The target is the HK97-gp10 family putative phage morphogenesis protein from Blautia.

Target sequence: MGFQTMGFEDLEKELNKIMDAEMIACKAVDAASPLLEETLKSEIKNTVTEEYSTGELAESIEATDAKMNGYGCFAAVRPTGDDEKGVRNGEKMAYMEYGTSKQYPKPVLRKAIKKSEKTCLEAMQKKYDEVTK

Starting minibinder: QSARLPMIIIYFYRNKKKNEVGFKVVNPKKVLKKYKKVEEEGEEDEEEVEELKAMVEAIKEVLEEEEED

Predicted structure:
Amino acid sequence: MGFQTMGFEDLEKELNKIMDAEMIACKAVDAASPLLEETLKSEIKNTVTEEYSTGELAESIEATDAKMNGYGCFAAVRPTGDDEKGVRNGEKMAYMEYGTSKQYPKPVLRKAIKKSEKTCLEAMQKKYDEVTK
Amino acid sequence: QSARLPMIIIYFYRNKKKNEVGFKVVNPKKVLKKYKKVEEEGEEDEEEVEELKAMVEAIKEVLEEEEED
Repeated sequence: MGFQTMGFEDLEKELNKIMDAEMIACKAVDAASPLLEETLKSEIKNTVTEEYSTGELAESIEATDAKMNGYGCFAAVRPTGDDEKGVRNGEKMAYMEYGTSKQYPKPVLRKAIKKSEKTCLEAMQKKYDEVTK
Repeated sequence: QSARLPMIIIYFYRNKKKNEVGFKVVNPKKVLKKYKKVEEEGEEDEEEVEELKAMVEAIKEVLEEEEED
């Protein structure tokens, strides 16, 4: 859909450019997701002291494999599994991020996004440039 | 599901209208809030609507994987 009238060679280059970008998108996302993962782990540890089970919550942070959908390639970074008491780490993260009736919000997700967004975007661009030359 | 989403999503995307590629770090809470507003009020920018739908699909896919584990 983005093509205009052009010569055969120009059309072929445009199609190859599109395919290459989509084919390497997952490599680019995979290059960035570990950086976000590390940033979120650090924010959890920095926001909640060592006196609480923040170490377990931080260690539960994992990135998914990169996946394609109709828009592009994506990965998610989020807590996984249950803690020692059988409580889902996702629920613990949600309590921390959004607060409860007895606890002020501690927005580790928001802070992690702010701190890592530029670095993640740069990592994806760098990987894209490396594989496309 | 609710606005309480303990995840961050990273996208490498292609802007089909401009035939460009780009990168985005996505806050699911903001995406769902904007998507709800678009459903209620509408949005003339078809590319932005498609972008929001794709991001909502990604969020749902991640949540479905968590439910199976």

All structures here were predicted, and every verdict on binding was computed from those models rather than measured.

## Round 1: Ile9Leu, Ile10Tyr, Arg14Glu

All three swaps fell on the binder's first strand. Ile9 lay against the target's Phe74 and Ala76, Ile10 nestled among Ala32, Ser33, Leu36 and Met124 while pairing backbones with Ala75, and Arg14 grazed Tyr71.

The variant ranked lower, leaving the starting design as the current lead. It could not be placed reliably on the target. Tyrosine may have been too bulky for position 10, though the other swaps could have contributed.

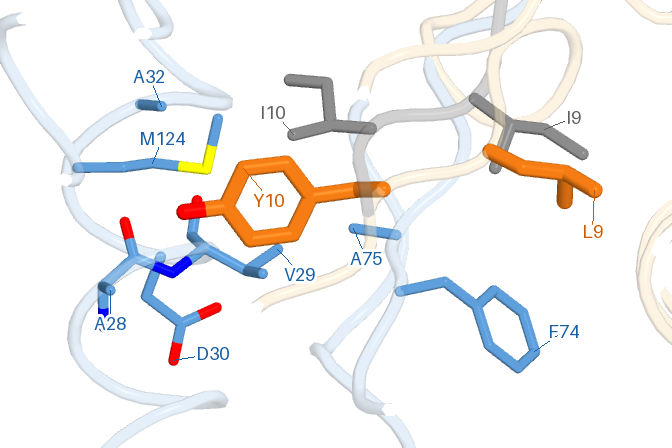
Ile10Tyr and Ile9Leu laid onto the earlier design's pose near target Ala32, Phe74 and Met124, with old side chains gray, new ones orange and target residues blue. In every panel, a dashed line is a polar contact in that particular model; the text counts only contacts that most of the models share.

## Round 2: Lys33Glu

This swap reversed a charge on the binder's first helix, where Lys33 had no lasting contact with the target.

The ranking hardly moved, and the swap was dropped. Glutamate found no partner either, which probably explains the indifference to charge.

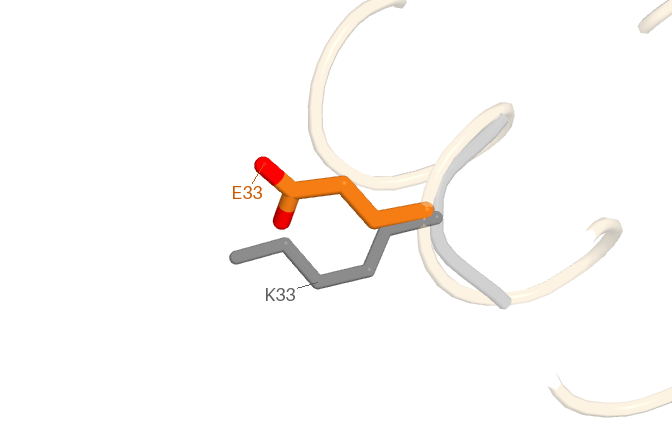
Lys33Glu, with no target residue near enough to draw.

## Round 3: Met7Phe, Glu20Lys, Glu57Lys

Met7, in the loop before the binder's first strand, only brushed target Val77, Arg78 and Leu109. Glu20 on the second strand and Glu57 on the second helix had no regular target partners.

Expected to be a stronger binder, this design became the current lead. Phe7 settled against target Arg78, Lys57 touched Asn69 and hydrogen-bonded to its backbone, and binder Glu61 reached target Phe74. Aromatic rings pair well with arginine's flat, charged tip, so both the ring and the new hydrogen bond were plausible contributors.

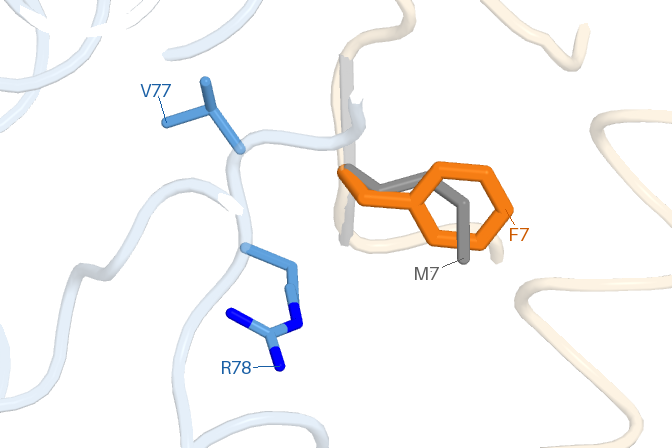
Met7Phe beside target Val77 and Arg78.

## Round 4: Arg14Val, Glu61Asp, Val62Ala

Binder Arg14 skimmed target Ala21 and Tyr71. On the second helix, Glu61 formed a salt bridge with target Lys67 and leaned on Phe74, while Val62 covered target Ala76.

The trio ranked lower and was discarded. All three shorter side chains made only glancing contact, although binder Phe12 gained target Ala28. The helix probably needed the reach of its original residues to maintain the salt bridge and packing.

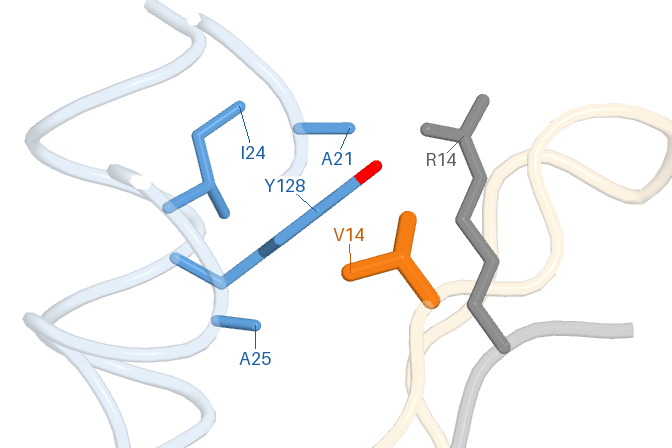
Arg14Val with target Ala21, Ile24, Ala25 and Tyr128.

## Round 5: Phe7Tyr, Ile10Leu, Tyr11Gln

Binder Phe7 rested on target Arg78, Ile10 filled the space between target Val29, Ala32, Ser33, Leu36 and Met124, and Tyr11 lay along target Gly72, Cys73 and Phe74.

The prediction was a weaker binder, so the current lead stood. Tyr7 still met Arg78, but Leu10 lost Val29 and Met124, and Gln11 kept only Phe74. Thinner packing along the first strand was the likely cost.

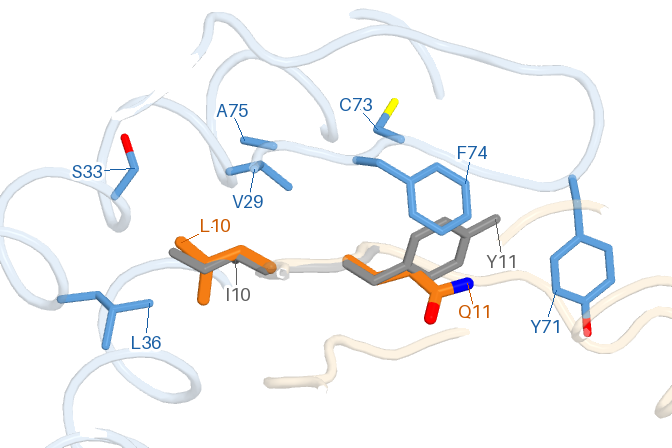
Ile10Leu and Tyr11Gln among target Val29, Leu36, Cys73 and Phe74.

## Round 6: Ala54Gly

On the binder's second helix, Ala54 touched target Tyr71 and made a backbone hydrogen bond to Asn69.

This single swap ranked higher and was carried forward. Gly54 preserved the hydrogen bond, binder Lys53 took over the contact with Tyr71, and binder Tyr11 slipped off target Phe74. Glycine usually destabilizes helices, but removing a methyl group may have let this one sit more comfortably against the target's loop.

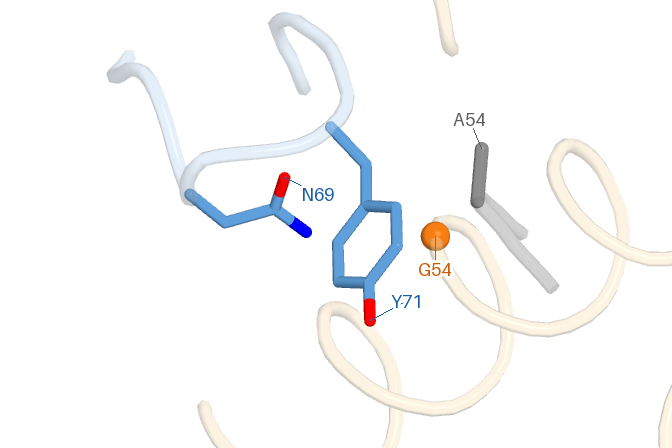
Ala54Gly next to target Asn69 and Tyr71.

## Round 7: Ile8Arg, Ile10Val, Phe23Trp

Binder Ile8 paired backbones with target Val77 and tucked against Leu36, Leu109 and Ile113. Ile10 occupied its neighboring pocket, and Phe23, on the second strand, met target Met124 and Tyr128.

The combination ranked lower and was set aside. Arg8 lost Leu36, Val10 lost Ala32 and Leu36, and backbone hydrogen bonds to target Tyr98 and Arg88 disappeared. Trp23 added target Leu121 and Gln125. Putting arginine's charge into a greasy patch was the likeliest problem, though it was not tested alone.

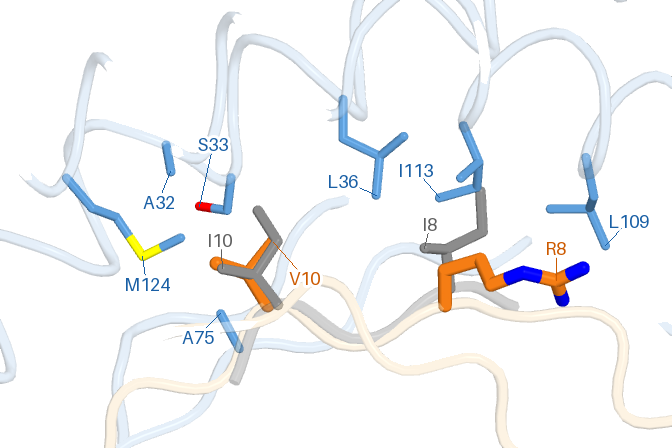
Ile10Val and Ile8Arg near target Leu36, Leu109, Ile113 and Met124.

## Round 8: Arg4Phe, Val21Ile

Arg4, in the binder's opening loop, touched target Ala94 and Tyr98 and hydrogen-bonded to the Gly99 backbone. Val21, on the second strand, had no consistent contact.

With the ranking essentially unchanged, neither swap was kept. Phe4 retained only Ala94, while Ile21 reached target Tyr128. The loss and gain may have cancelled, or both may have mattered little.

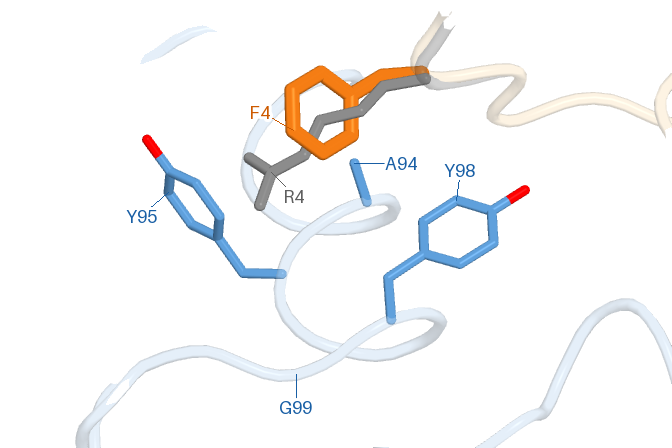
Arg4Phe alongside target Ala94, Tyr95, Tyr98 and Gly99.

## Round 9: Phe7Trp, Phe12Ile, Val25Trp

Binder Phe7 lay on target Arg78. Phe12, on the first strand, contacted target Ala25 and Tyr128 and paired backbones with Cys73, while Val25, on the second, touched target Ile113 and Glu117.

This variant was expected to be a weaker binder and went no further. Trp7 held Arg78, Trp25 added target Cys120, and Ile12 traded Tyr128 for target Leu15 and Val29. Binder Phe23 also lost Tyr128, suggesting that a useful cluster of aromatic rings had come apart.

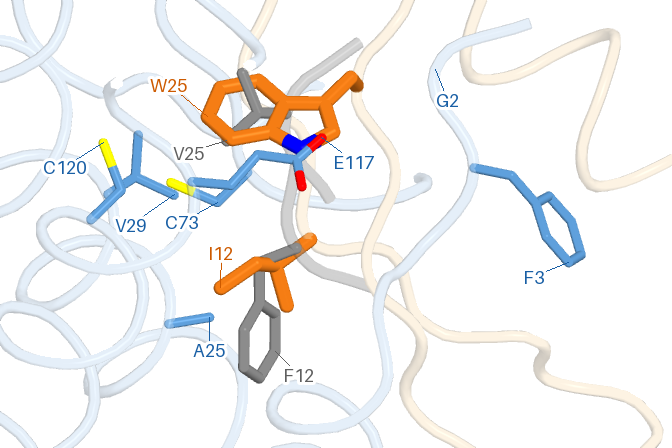
Phe12Ile and Val25Trp with target Ala25, Val29, Glu117 and Cys120.

## Round 10: Tyr11Arg

In the current lead, Tyr11 sat on the first strand against target Gly72.

Arginine ranked lower, so tyrosine stayed. Arg11 hydrogen-bonded to the backbone of target Tyr71 and touched Phe74, but the bond between binder Gly54 and target Asn69 vanished. A flexible, charged chain may have fitted this loop less well than a flat ring, unsettling the binder's helix nearby.

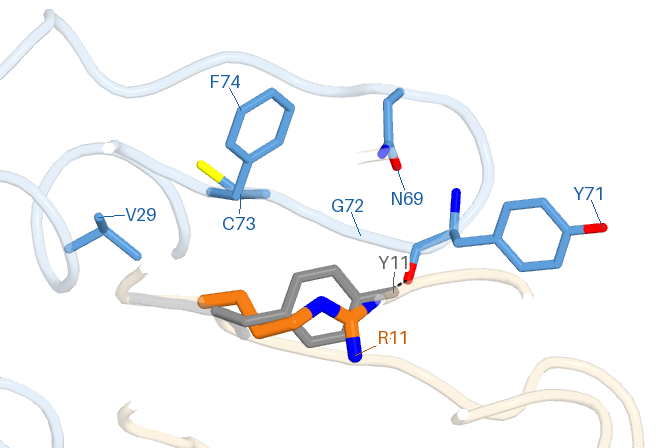
Tyr11Arg beside target Asn69, Tyr71, Gly72 and Phe74.

## Round 11: Ile9Thr, Lys20Gln, Phe23Trp

Binder Ile9 pressed against target Phe74, Lys20 had no stable partner, and Phe23 lay against target Met124 and Tyr128.

The swaps were predicted to give a weaker binder and were dropped. Thr9 left Phe74 and merely grazed target Ala75 and Ala76, Gln20 stayed unengaged, and Trp23 added target Gln125. Small, polar threonine probably sacrificed useful packing, although tryptophan, also present in round 7, could have shared the blame.

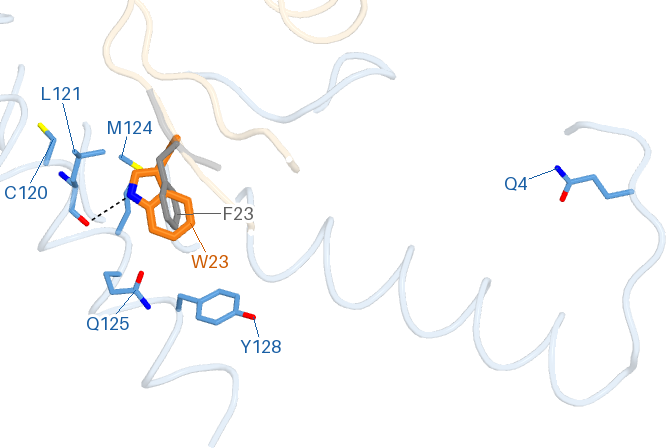
Phe23Trp near target Leu121, Met124, Gln125 and Tyr128.

## Round 12: Ile10Val, Lys29Arg

Binder Ile10 was still surrounded by target Val29, Ala32, Ser33, Leu36 and Met124. Lys29, on the binder's first helix, just reached target Tyr98.

The pair ranked higher and entered the current lead. Val10 kept Val29, Ser33, Met124 and the backbone pairing with Ala75, while Arg29 lay more fully against Tyr98. Binder Ile9 and Tyr11 picked up target Ala76 and Cys73, respectively. Valine may have eased the strand's fit, or arginine may have suited the tyrosine ring. Either way, the valine discarded in round 7 was acceptable in different company.

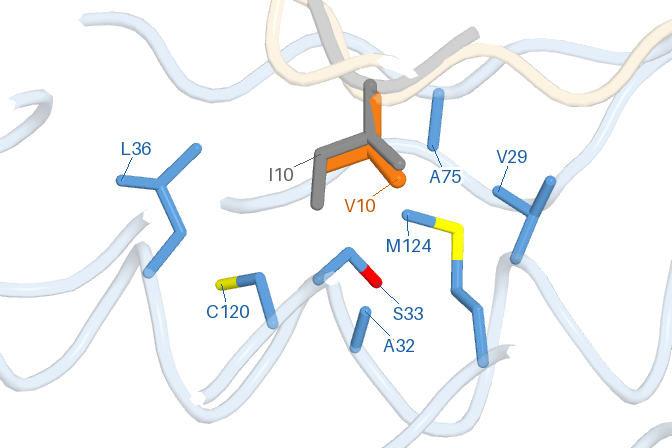
Ile10Val among target Val29, Ser33, Leu36 and Met124.

## Round 13: Ala3Ser, Lys30Asp, Glu66Met

Neither Ala3 in the binder's opening loop nor Lys30 on its first helix held on to the target. Glu66, late in the second helix, lightly touched target Arg78 and Arg88.

The result was expected to be a stronger binder, and all three swaps were kept. Ser3 only brushed target Ala94, but Asp30 formed a salt bridge with Arg110. Met66 lay along target Arg78 and Pro79 with a backbone hydrogen bond to Arg88, and binder Asp69 gained a salt bridge to Arg78. Better charge matching and added packing could each have helped.

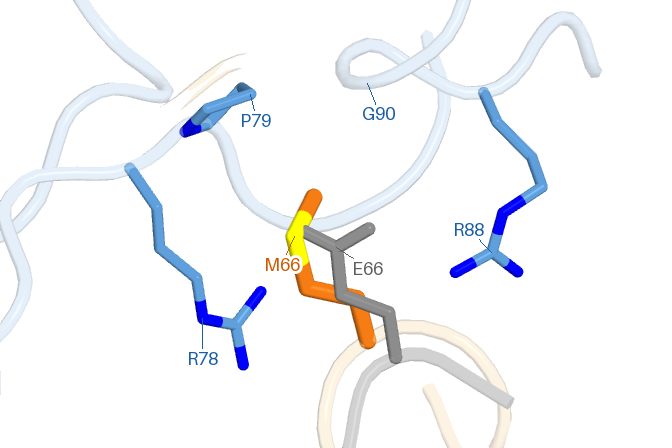
Glu66Met with target Arg78, Pro79, Arg88 and Gly90.

## Round 14: Tyr11His, Val21Thr, Glu65Asp

Binder Tyr11 now spanned target Gly72, Cys73 and Phe74, hydrogen-bonding to the Gly72 backbone. Val21 touched target Tyr128, and Glu65, on the second helix, formed a salt bridge with target Lys67.

This set ranked lower and was not retained. His11 made only faint contact, while Thr21 and Asp65 lost their partners. The losses offered several possible causes, and as in round 4, aspartate seemed too short to hold Lys67.

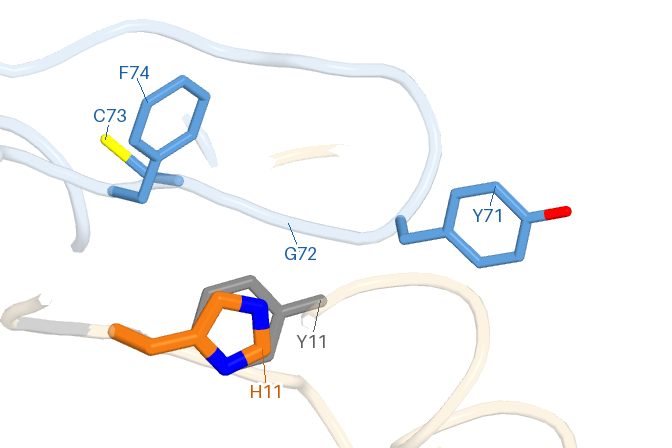
Tyr11His beside target Tyr71, Gly72, Cys73 and Phe74.

## Round 15: Val25Leu, Glu50Leu, Ala58Gly

Binder Val25 rested against target Ile113. Along the second helix, Glu50 touched target Tyr71 and Ala58 sat on target Phe74.

The variant ranked far lower, and the current lead stayed. Leu25 shifted to target Glu117 and Cys120, Leu50 kept Tyr71, and Gly58 scarcely reached Phe74. Binder Asp69 also lost its salt bridge. Unlike round 6, this glycine may have left a gap and loosened the helix, but its effect could not be separated from the leucines'.

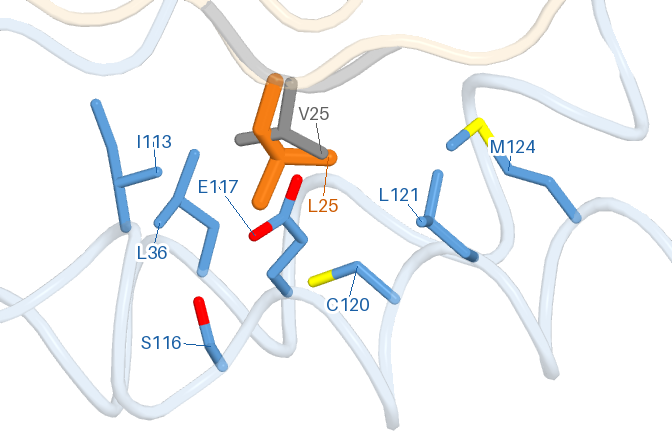
Val25Leu near target Leu36, Ile113, Glu117 and Cys120.

## Round 16: Arg29Pro, Asp30Lys

On the binder's first helix, Arg29 leaned on target Tyr98 and Asp30 paired with target Arg110.

The design ranked about level and was not adopted. Pro29 still touched Tyr98, while Lys30 lost the salt bridge. That bridge was perhaps dispensable, or was offset by contacts regained with target Gly99, Ile113 and Glu117.

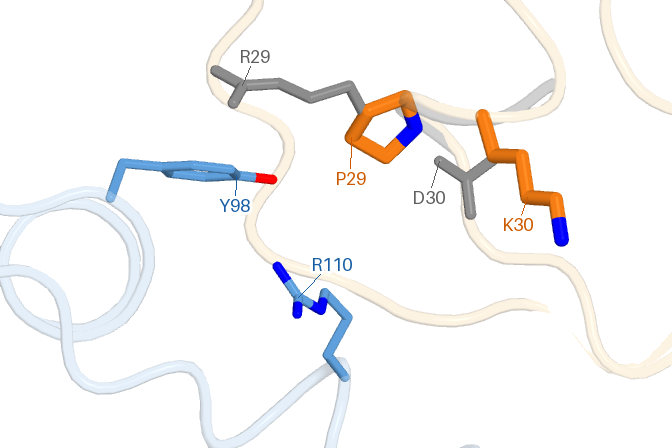
Arg29Pro and Asp30Lys with target Tyr98 and Arg110.

## Round 17: Phe23Ala, Asn27Gln, Arg29Tyr

Binder Phe23 covered target Met124, Gln125 and Tyr128. Asn27, in the loop after the second strand, skimmed target Arg110 and Ile113, and Arg29 met target Tyr98.

Predicted binding was about the same, so the current lead remained. Ala23 kept only Met124 and Tyr29 made little contact, but Gln27 hydrogen-bonded to target Glu97, Tyr98 and Arg110. Binder Phe12 also gained target Ala28 and Met124. These additions may have compensated for the missing ring at position 23.

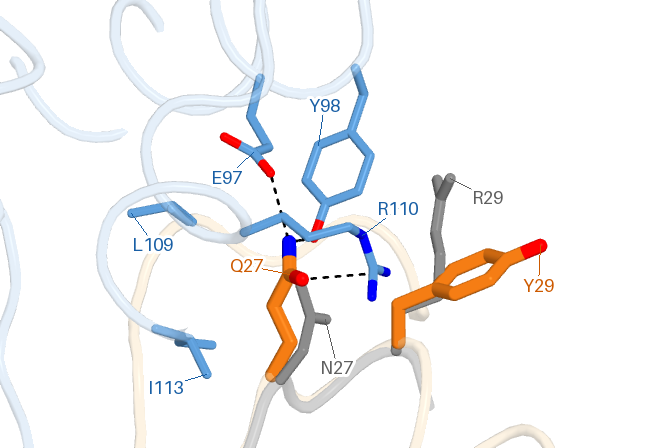
Asn27Gln and Arg29Tyr near target Glu97, Tyr98 and Arg110.

## Round 18: Arg29Lys, Lys57Glu

Binder Arg29 lay against target Tyr98, while Lys57 touched target Asn69 and Tyr71 and hydrogen-bonded to the Asn69 backbone.

The ranking held steady, and both swaps were left behind. Lys29 only grazed Tyr98 and Arg110, and Glu57 kept just Tyr71. Although binder Val25 gained target Leu36, the contacts did not clearly explain why those losses cost so little.

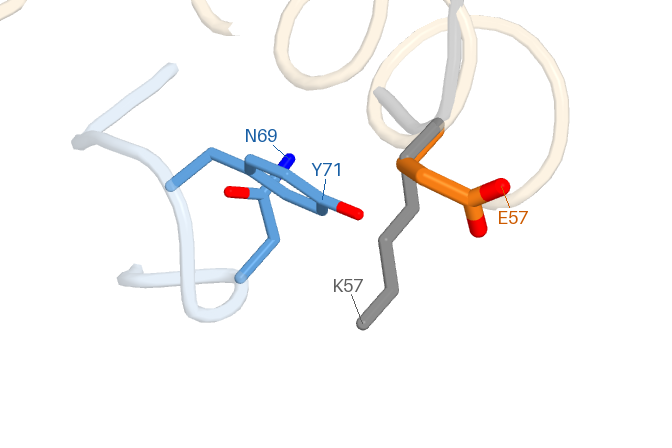
Lys57Glu beside target Asn69 and Tyr71.

## Round 19: Val10Pro, Arg29Lys

Binder Val10 sat among target Val29, Ser33 and Met124 and paired backbones with Ala75. Arg29 again rested on target Tyr98.

Expected to bind about equally well, this variant did not replace the current lead. Pro10 contacted target Val29, Leu36 and Ala75, and Lys29 held Tyr98. Proline lacks a backbone NH and often disrupts strands, but the bond to Ala75 survived, presumably through its carbonyl, and its compact ring apparently fitted.

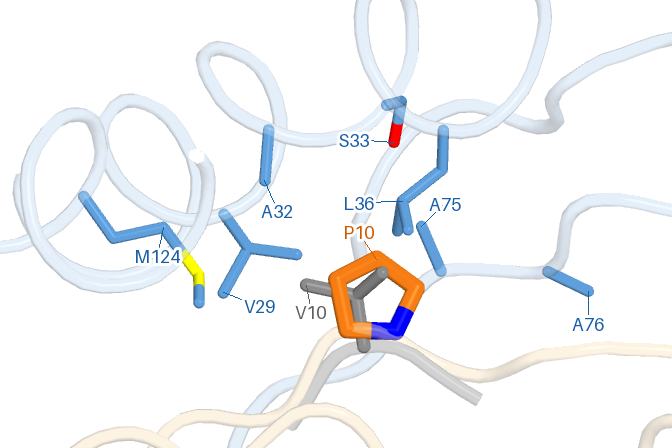
Val10Pro among target Val29, Leu36, Ala75 and Met124.

## What this target wants

The best design came from round 13 and ranked far higher than the start, with a confidently predicted interface. It carried Ala3Ser, Met7Phe, Ile10Val, Glu20Lys, Lys29Arg, Lys30Asp, Ala54Gly, Glu57Lys and Glu66Met.

Final sequence: QSSRLPFIIVYFYRNKKKNKVGFKVVNPRDVLKKYKKVEEEGEEDEEEVEELKGMVKAIKEVLEEMEED

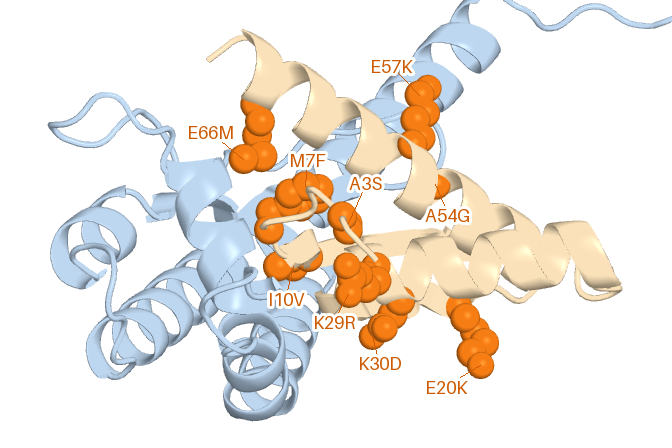
The whole final complex, with the target pale blue, the binder pale orange and side chains that differ from the start as orange spheres.

The predictions favor a binder strand whose positions 8, 10 and 12 pair backbones with target Val77, Ala75 and Cys73. Its preferred side chains are largely hydrophobic: isoleucines at 8 and 9, something compact such as valine at 10, tyrosine at 11 and phenylalanine at 12. Just before the strand, the best design places Phe7 against target Arg78.

On the binder's second helix, the models favor glycine at 54 beside target Asn69, the only improvement traced to a single swap. Grouped swaps more tentatively support Ala58 and Val62 over target Phe74 and Ala76, glutamates at 61 and 65 long enough to reach Lys67, and Met66 against Arg78 and Pro79. Binder positions 4, 29, 30, 33 and 57 appear more forgiving.

The clearest thing to avoid is arginine in place of binder Tyr11. With less certainty, since they came with other swaps, the predictions also disfavor charge at 8, a polar residue at 9, a bulky ring at 10, loss of the ring at 12, larger side chains at 23 and 25, glycine at 58, and shortening the acids that face target Lys67.